# Shaping a minibinder for a MarR-family regulator

A lone tyrosine stands out among the arginines and lysines of a mostly helical site on our target, a MarR-family transcriptional regulator from Dehalococcoides. The binder is a helical miniprotein of 77 residues.

Target sequence: MAVVPGRKQKEADQYWVSFGTEDKYIKAGLRLEQVRVLVYRVITKSFQPLGVTPEQAIIMVEIHNSSVSMTPTRLGKIIRRDAAAVSRILGRMQKNGTINLIKDLEYKNLIRIELTPKGVEICEGIEKTIKTQHDVLFKVLNETEVESFIVMLEKINKVASDVLKNMKFKAD

Starting binder: SEEEALKLVRRLFRESGIEFSEEGYRLVLRLASEVAAETGKSLEEVADYMVEYFAVWGSGDAAYAEEVAEDVREMLR

Co-folded model of the target and the binder:
Amino acid sequence: MAVVPGRKQKEADQYWVSFGTEDKYIKAGLRLEQVRVLVYRVITKSFQPLGVTPEQAIIMVEIHNSSVSMTPTRLGKIIRRDAAAVSRILGRMQKNGTINLIKDLEYKNLIRIELTPKGVEICEGIEKTIKTQHDVLFKVLNETEVESFIVMLEKINKVASDVLKNMKFKAD
Amino acid sequence: SEEEALKLVRRLFRESGIEFSEEGYRLVLRLASEVAAETGKSLEEVADYMVEYFAVWGSGDAAYAEEVAEDVREMLR
Repeated sequence: MAVVPGRKQKEADQYWVSFGTEDKYIKAGLRLEQVRVLVYRVITKSFQPLGVTPEQAIIMVEIHNSSVSMTPTRLGKIIRRDAAAVSRILGRMQKNGTINLIKDLEYKNLIRIELTPKGVEICEGIEKTIKTQHDVLFKVLNETEVESFIVMLEKINKVASDVLKNMKFKAD
Repeated sequence: SEEEALKLVRRLFRESGIEFSEEGYRLVLRLASEVAAETGKSLEEVADYMVEYFAVWGSGDAAYAEEVAEDVREMLR
């Protein structure tokens, strides 16, 4: 079995014509960006048979796995979007038959979000797809390598976050 | 008109916390218009689907617009 991403193979090769591949820190940054793009493409392409966008997939998983009743306000905080955007997304998902918006009889101003039976079925497919694709992508690394990779990513994330905070203040 | 279409695209993306350069918005408009023509969907519906892909990337990165448009085209087939 050959997993050959035809056009993705050519896109990956585009990064190798640039300067700086000898510098290990520049090389690390270029590799990180390349991997991010490819991982995103693999995951989002794999959702296509299920008929959901990446954001809808995240929303459905959040609703399905929440230990408390999901509301538009709570969802907006989780996905970091304003009320108008949340309303449009939920309206589209309801029209597509993946969620219901239900008035809570005990809390008169509360709207609850739940998956329909169709939505549950699709969400289970999403979770399986996410698991399968991460296995395909990351089991080339052994357990120790994966754990080290996560730690290294967390270290870089903290430094990058701190740097951006300094740039924001100085750019003002 | 193009100006009205650009206003629509800017609104949809900005309401979702996504900001592009003007050149980025024009690229998104062109791609969304092509997909709309091919799928028979409205420009607004296509652009709003594109928002749902870009939301995963965060704001300000139109570099992926062609890939997103292709994903939306395939989803709507």

Every structure and outcome here comes from computation, with no experimental test. Each round mutates the working design, the best binder so far, and is judged against it. Mutated positions always belong to the binder.

## Round 1: L12→Q + E15→Y

In helix 1, L12 grazes target R88, while E15 forms a salt bridge with it. What happens when both become neutral polar residues?

Prediction: The variant scores level with the working design and is not kept. Q12 still grazes target R88, and Y15 only brushes target R81 and D82. The salt bridge seems dispensable, although the mutations could offset each other.

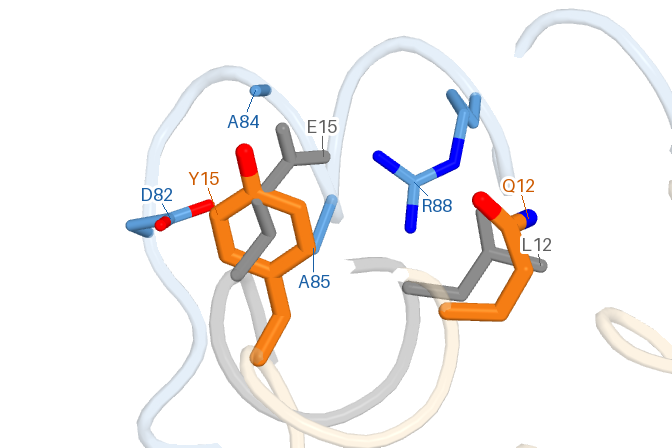
L12→Q + E15→Y near target D82 and R88, with old side chains gray, new ones orange and target residues blue. These views use one predicted model apiece and draw its polar contacts as dashes; the discussion ignores those that don't recur across predictions.

## Round 2: E67→M

E67, in helix 4, lies against target R41 and pairs with its charge, but also sits near the acidic target E11. How does methionine compare?

Prediction: Affinity is expected to stay about the same, so E67 remains. M67 packs against target V37 and R41. Nonpolar contact and relief from repulsion may roughly repay the lost salt bridge.

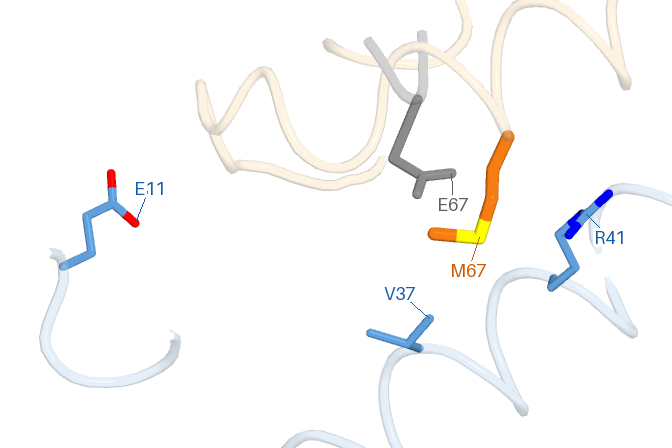
E67→M with target E11, V37 and R41.

## Round 3: E52→H + M75→Q

E52, in helix 3, hydrogen-bonds to target T53 and Q56 and forms a salt bridge with target R92. M75, in helix 4, rests on target G51 and T53. What do histidine and glutamine make of these positions?

Prediction: The pair scores below the working design and is dropped. The binder cannot be placed reliably, so the new contacts are unknown. Losing either the acid or the nonpolar packing could be responsible.

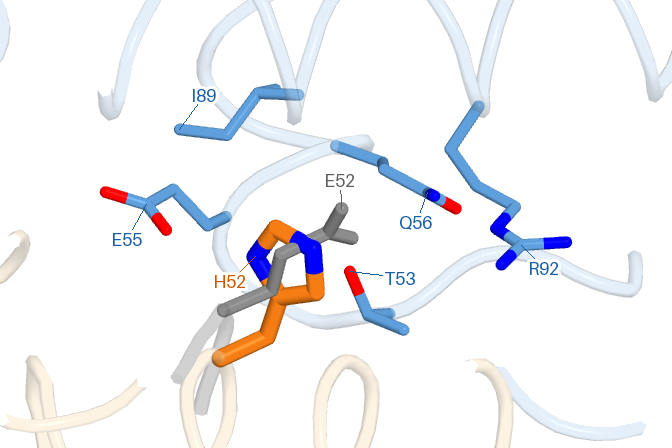
E52→H beside target T53, Q56 and R92.

## Round 4: E52→D

Aspartate keeps the charge that E52 presents to target T53, Q56 and R92, on a shorter side chain. Does length matter?

Prediction: The score hardly moves, and E52 stays. In a shifted pose, D52 keeps the bonds to target T53 and R92 and adds a salt bridge to target R81. It also loses target Q56 and sits near the like charge of target E55, so gains and losses plausibly cancel.

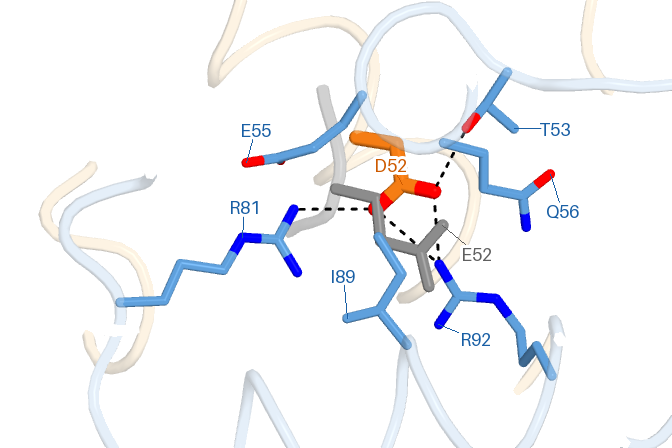
E52→D among target T53, E55, Q56, R81 and R92.

## Round 5: V56→F

V56, in helix 3, touches the nonpolar target residues P54 and I58. How does a larger, aromatic side chain fare?

Prediction: V56→F is expected to enhance affinity and enters the working design. F56 keeps those contacts and reaches the site's tyrosine, target Y40, while binder Y53 gains packing against target T44. The ring probably covers hydrophobic surface that valine is too short to reach.

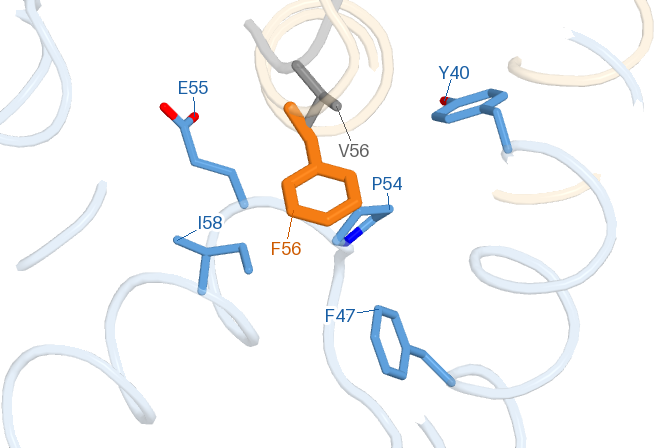
V56→F with target Y40, P54 and I58.

## Round 6: R11→F

R11, in helix 1, holds its positive charge close to target R88. What follows when an uncharged ring replaces it?

Prediction: This variant scores below the working design and is set aside. F11 finds no lasting partner. Binder D48 loses its packing on target R88, and binder E52 its backbone hydrogen bond to target E55. Any relief from repulsion appears to be outweighed by disturbance elsewhere.

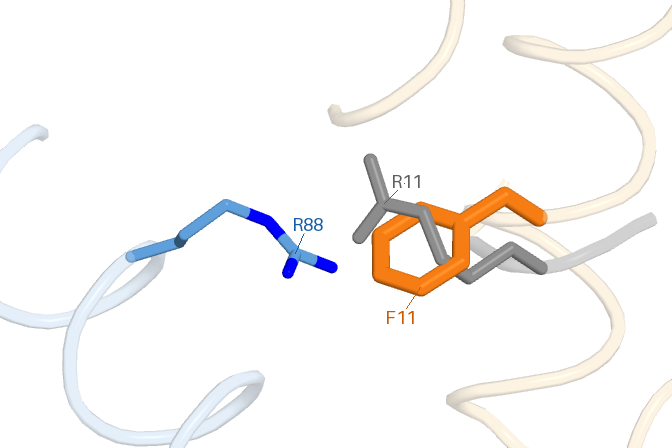
R11→F near target R88.

## Round 7: E23→S

E23, in helix 2, has no persistent contact with the target. Does a serine there make a difference?

Prediction: The mutation is expected to reduce affinity, so E23 stays. S23 makes no lasting contact either, and the interface offers no explanation. Serine's weaker helix preference or the lost negative charge might contribute.

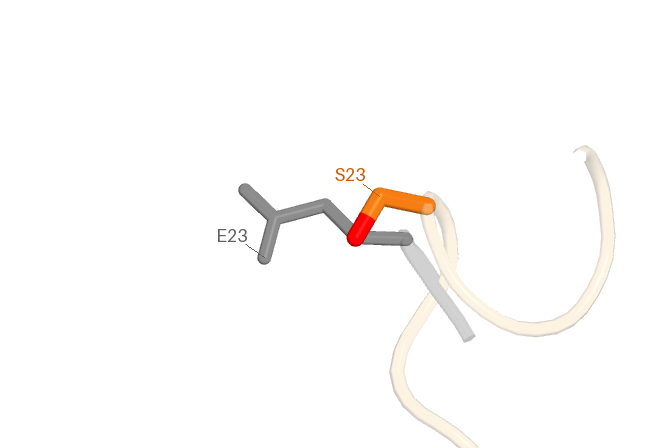
E23→S, with no target residue close enough to draw.

## Round 8: L12→D

In the current working design, L12 of helix 1 packs against target R88. What if it offers that arginine an opposite charge?

Prediction: L12→D scores below the working design and is discarded. D12 does form a salt bridge with target R88, but binder D48 stops packing on that residue. An exposed ion pair may be worth less than the lost packing, and aspartate is a poor helix former.

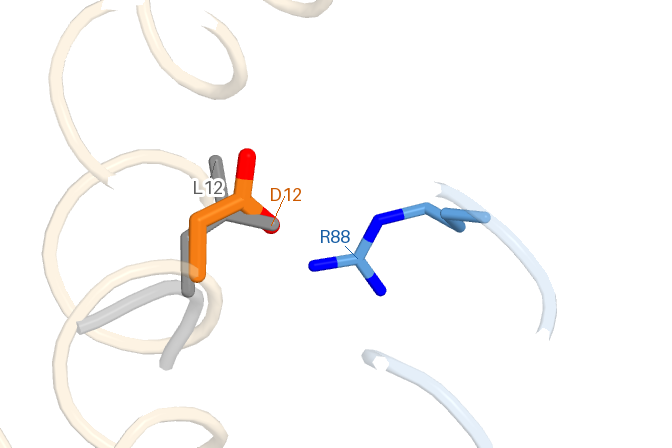
L12→D beside target R88.

## Round 9: E52→Y

E52 bonds to target T53, Q56 and R92, and now also packs against target E55 and I89. How does tyrosine, a ring with a hydrogen-bonding tip, suit this spot?

Prediction: A large drop in affinity is expected, and E52 is retained. No dependable binding pose emerges. Since aspartate is tolerated in round 4 and the histidine variant also loses its pose, this position probably needs an acid, little bulk, or both.

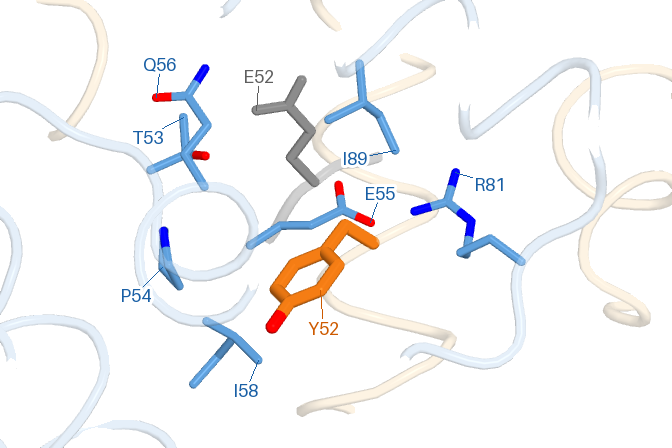
E52→Y among target T53, E55, Q56 and I89.

## Round 10: F56→H

F56, in helix 3, covers target Y40, P54 and I58. Is a smaller, more polar ring its equal?

Prediction: Histidine scores below phenylalanine, which stays. The pose shifts, and H56 touches target I58 and I79 but leaves Y40 and P54, while binder D71 gains a salt bridge to target R41. With valine also behind phenylalanine, the patch seems to reward size and hydrophobicity together.

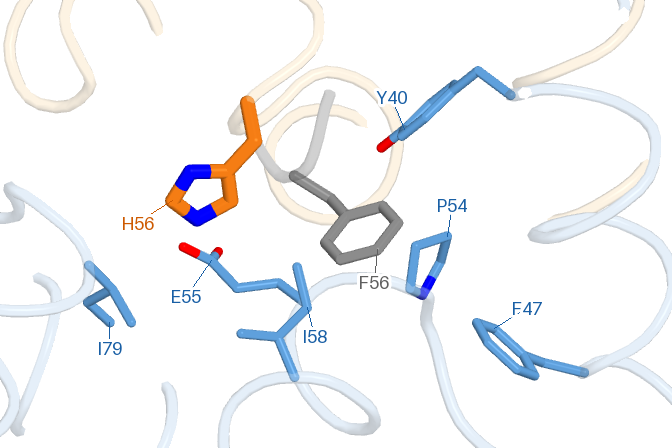
F56→H with target Y40, P54, I58 and I79.

## Round 11: W57→D + D71→F

W57, in helix 3, packs on target Y40 and hydrogen-bonds to target T44. D71, in helix 4, forms a salt bridge with target K45 and a hydrogen bond with target Q48. What happens when aromatic and acidic side chains trade places?

Prediction: The pair scores far above the working design, and both mutations are carried forward. The binder shifts. D57 forms a salt bridge with target R41 and a backbone hydrogen bond with target R36, while F71 lies across target T44, K45 and Q48. Binder S59 now reaches target V37 and R41, and binder Y53 packs on target Q48, although binder E67 loses its salt bridge to R41.

The swap plausibly puts an acid by the arginine and a ring against the carbon-rich parts of polar side chains. Neither mutation is tested alone, so the credit belongs to the pair.

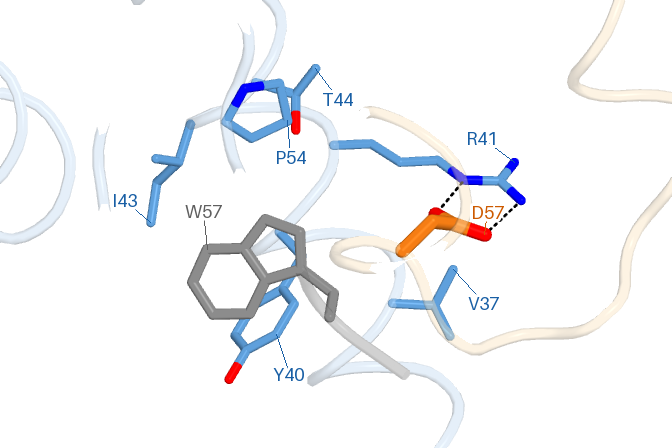
W57→D near target Y40, R41 and T44.

## Round 12: Y64→S

Y64, in helix 4, leans on target R41. What does trimming it to serine do?

Prediction: Affinity is expected to fall sharply, so Y64 remains. S64 has no stable contact, the pose moves, and binder D57 loses its salt bridge to target R41 despite some new contacts from helix 1. The ring may hold that arginine where the acid can reach it.

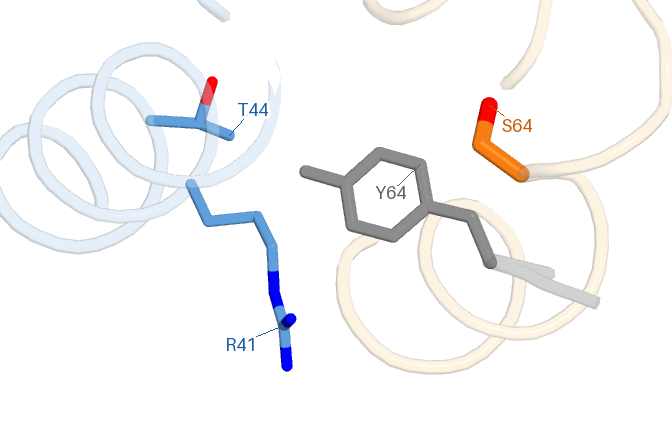
Y64→S near target R41 and T44.

## Round 13: L12→E + E52→D

L12, in helix 1, now only skims target R88, and E52, in helix 3, still bonds to target T53, Q56 and R92. How do a new acid and a shortened one combine?

Prediction: Together they score far below the working design, and neither is kept. E12 pairs with target R88, while D52 holds target T53 and R92 but loses Q56. In the shifted pose, binder F56 leaves target P54 and binder Y53 leaves target Q48. An acid at position 12 also fares poorly in round 8, but either mutation could be responsible, since the pose has changed since D52 was tolerated.

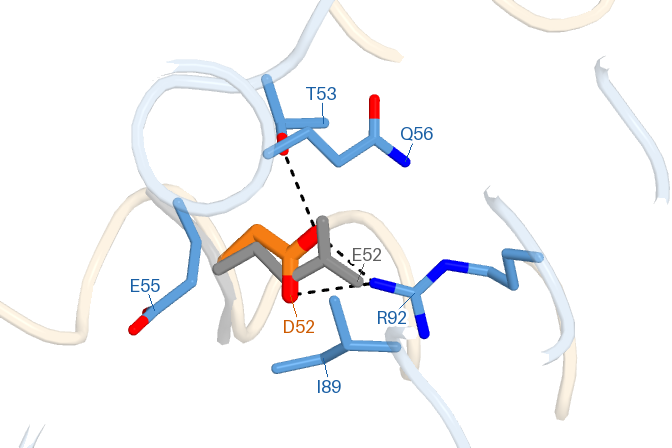
E52→D with target T53, E55, Q56 and R92.

## Round 14: S16→P

S16, in the loop after helix 1, touches and hydrogen-bonds to target R81. What is the effect of proline, which is rigid and has no hydroxyl?

Prediction: Proline is expected to enhance affinity and joins the working design. P16 still packs on target R81, and binder E15 gains a salt bridge to it and a hydrogen bond to the backbone of target D82. A stiffer loop may position the neighbouring glutamate well enough to outweigh serine's lost bond.

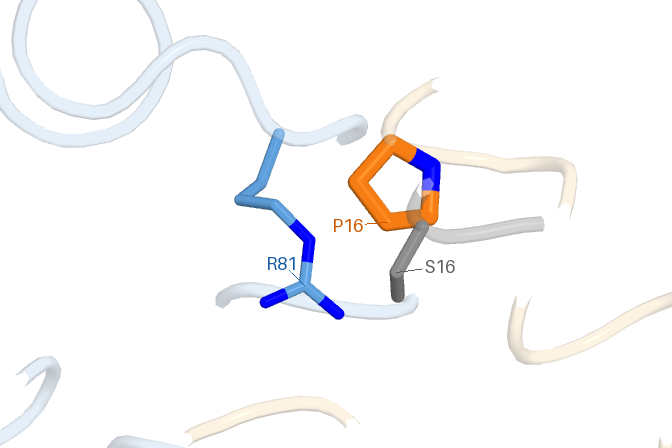
S16→P beside target R81.

## Round 15: A55→D

A55, in helix 3, makes only glancing contact with target E55 and R81. How does an acid fare between these opposite charges?

Prediction: The variant scores well below the working design, a large loss, and A55 stays. The pose changes, with D55 pairing with target R36 and contacting target Y40. Binder D48, E52 and Y53 lose packing on target R92, Q56 and Q48, respectively. Extra bulk or repulsion from target E55 may push the binder out of place.

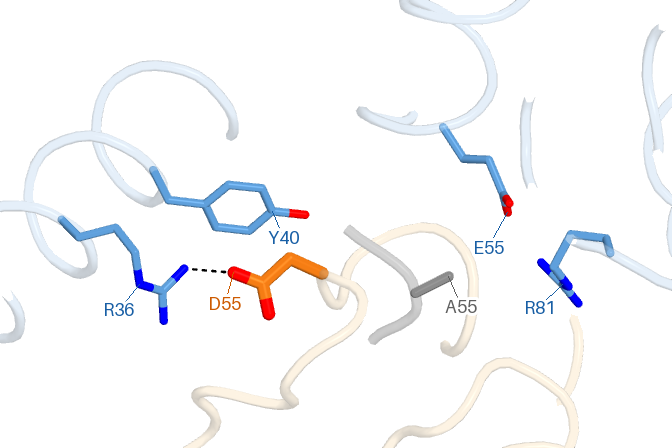
A55→D among target R36, Y40, E55 and R81.

## Round 16: D61→I

D61, in the loop between helices 3 and 4, forms a salt bridge with target R41. What does a branched hydrophobic residue do here?

Prediction: D61→I is expected to reduce affinity greatly and is not adopted. I61 packs on target W16 in an altered pose, and binder D57 also loses its salt bridge to target R41. The new nonpolar contact apparently cannot replace the charge network around that arginine.

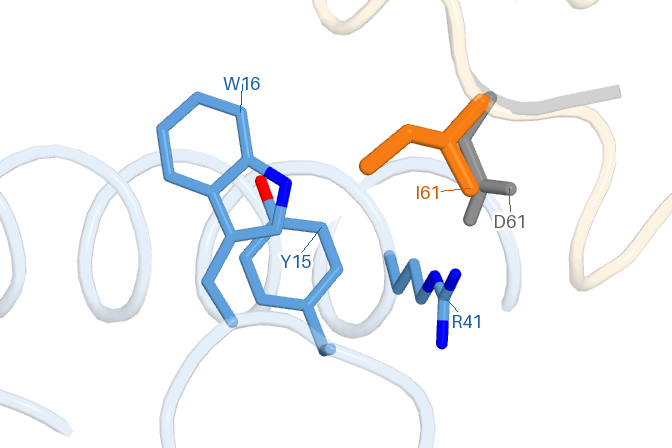
D61→I with target Y15, W16 and R41.

## Round 17: D57→Q + R73→Q

D57, in helix 3, pairs with target R41 and makes a backbone hydrogen bond with target R36. R73, in helix 4, has no regular target partner. What if both become glutamine?

Prediction: The score falls far below that of the working design, which is unchanged. Q57 packs on target Y40 in place of its former bonds, binder F56 loses Y40, and Q73 stays clear of the target. The contacts point toward the loss of D57, though this pair cannot establish that.

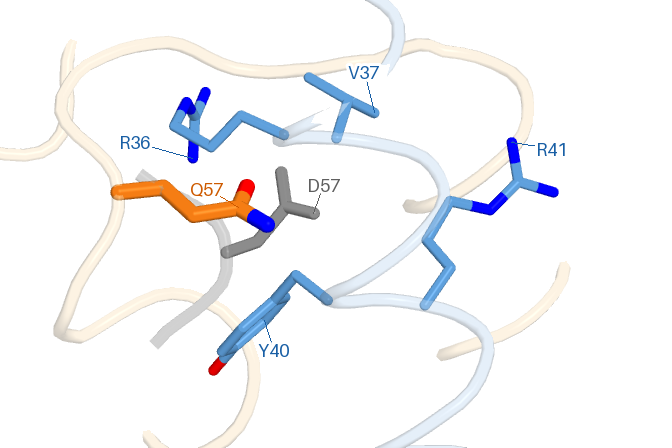
D57→Q near target R36, Y40 and R41.

## Round 18: R73→N

R73, in helix 4, makes no sustained target contact. What does asparagine change when it is the only mutation?

Prediction: No appreciable change in affinity is expected, and R73 stays. N73 likewise has no lasting partner. This tolerance supports the inference that D57→Q drives the loss in round 17, although asparagine and glutamine need not behave alike.

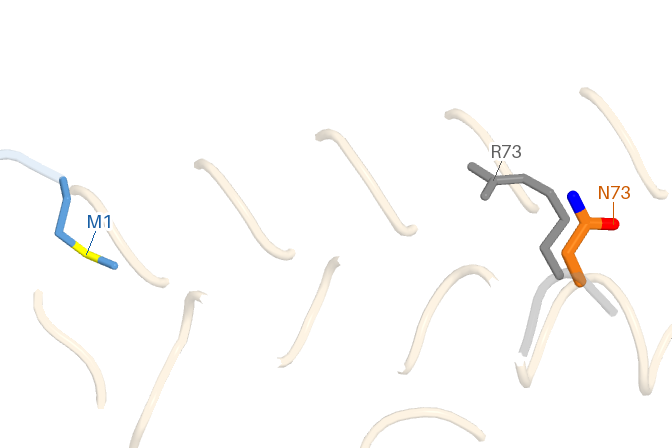
R73→N with target M1.

## What this target wants from a binder

The best design is the one from round 14, carrying S16→P + V56→F + W57→D + D71→F. It scores far above the starting binder, and its interface is modelled with confidence.

Final binder: SEEEALKLVRRLFREPGIEFSEEGYRLVLRLASEVAAETGKSLEEVADYMVEYFAFDGSGDAAYAEEVAEFVREMLR

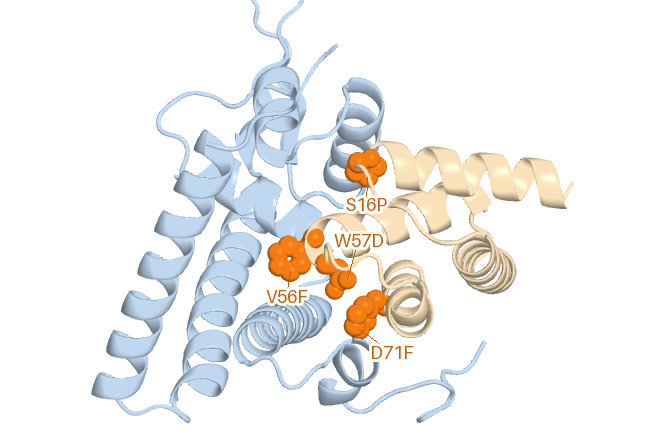
The final complex, with the target pale blue, the binder pale orange and side chains that differ from the start as orange spheres.

The predictions favor large hydrophobic rings in specific places. Binder F56 covers target Y40, P54 and I58, and binder F71, introduced together with D57, lies over target T44, K45 and Q48. Binder Y49, Y53 and M75 add packing around target T53, though none is tested alone.

They also favor well-placed acids. Target R41 is met by binder D57 and D61, with the ring of binder Y64 alongside. Binder E52 links target T53, Q56 and R92, while the untested binder D48 pairs with target R88 and R92. At the edge, proline at binder position 16 appears to help E15 engage target R81.

In the binder, the predictions argue against rings at 52, a polar ring at 56, acids at 12 or 55, and stripping away the side chains that surround target R41. R11 and E23 also seem worth keeping, despite making no favorable contact. A new salt bridge is no guarantee of higher predicted affinity, so judge each mutation by what happens to the rest of the interface as well.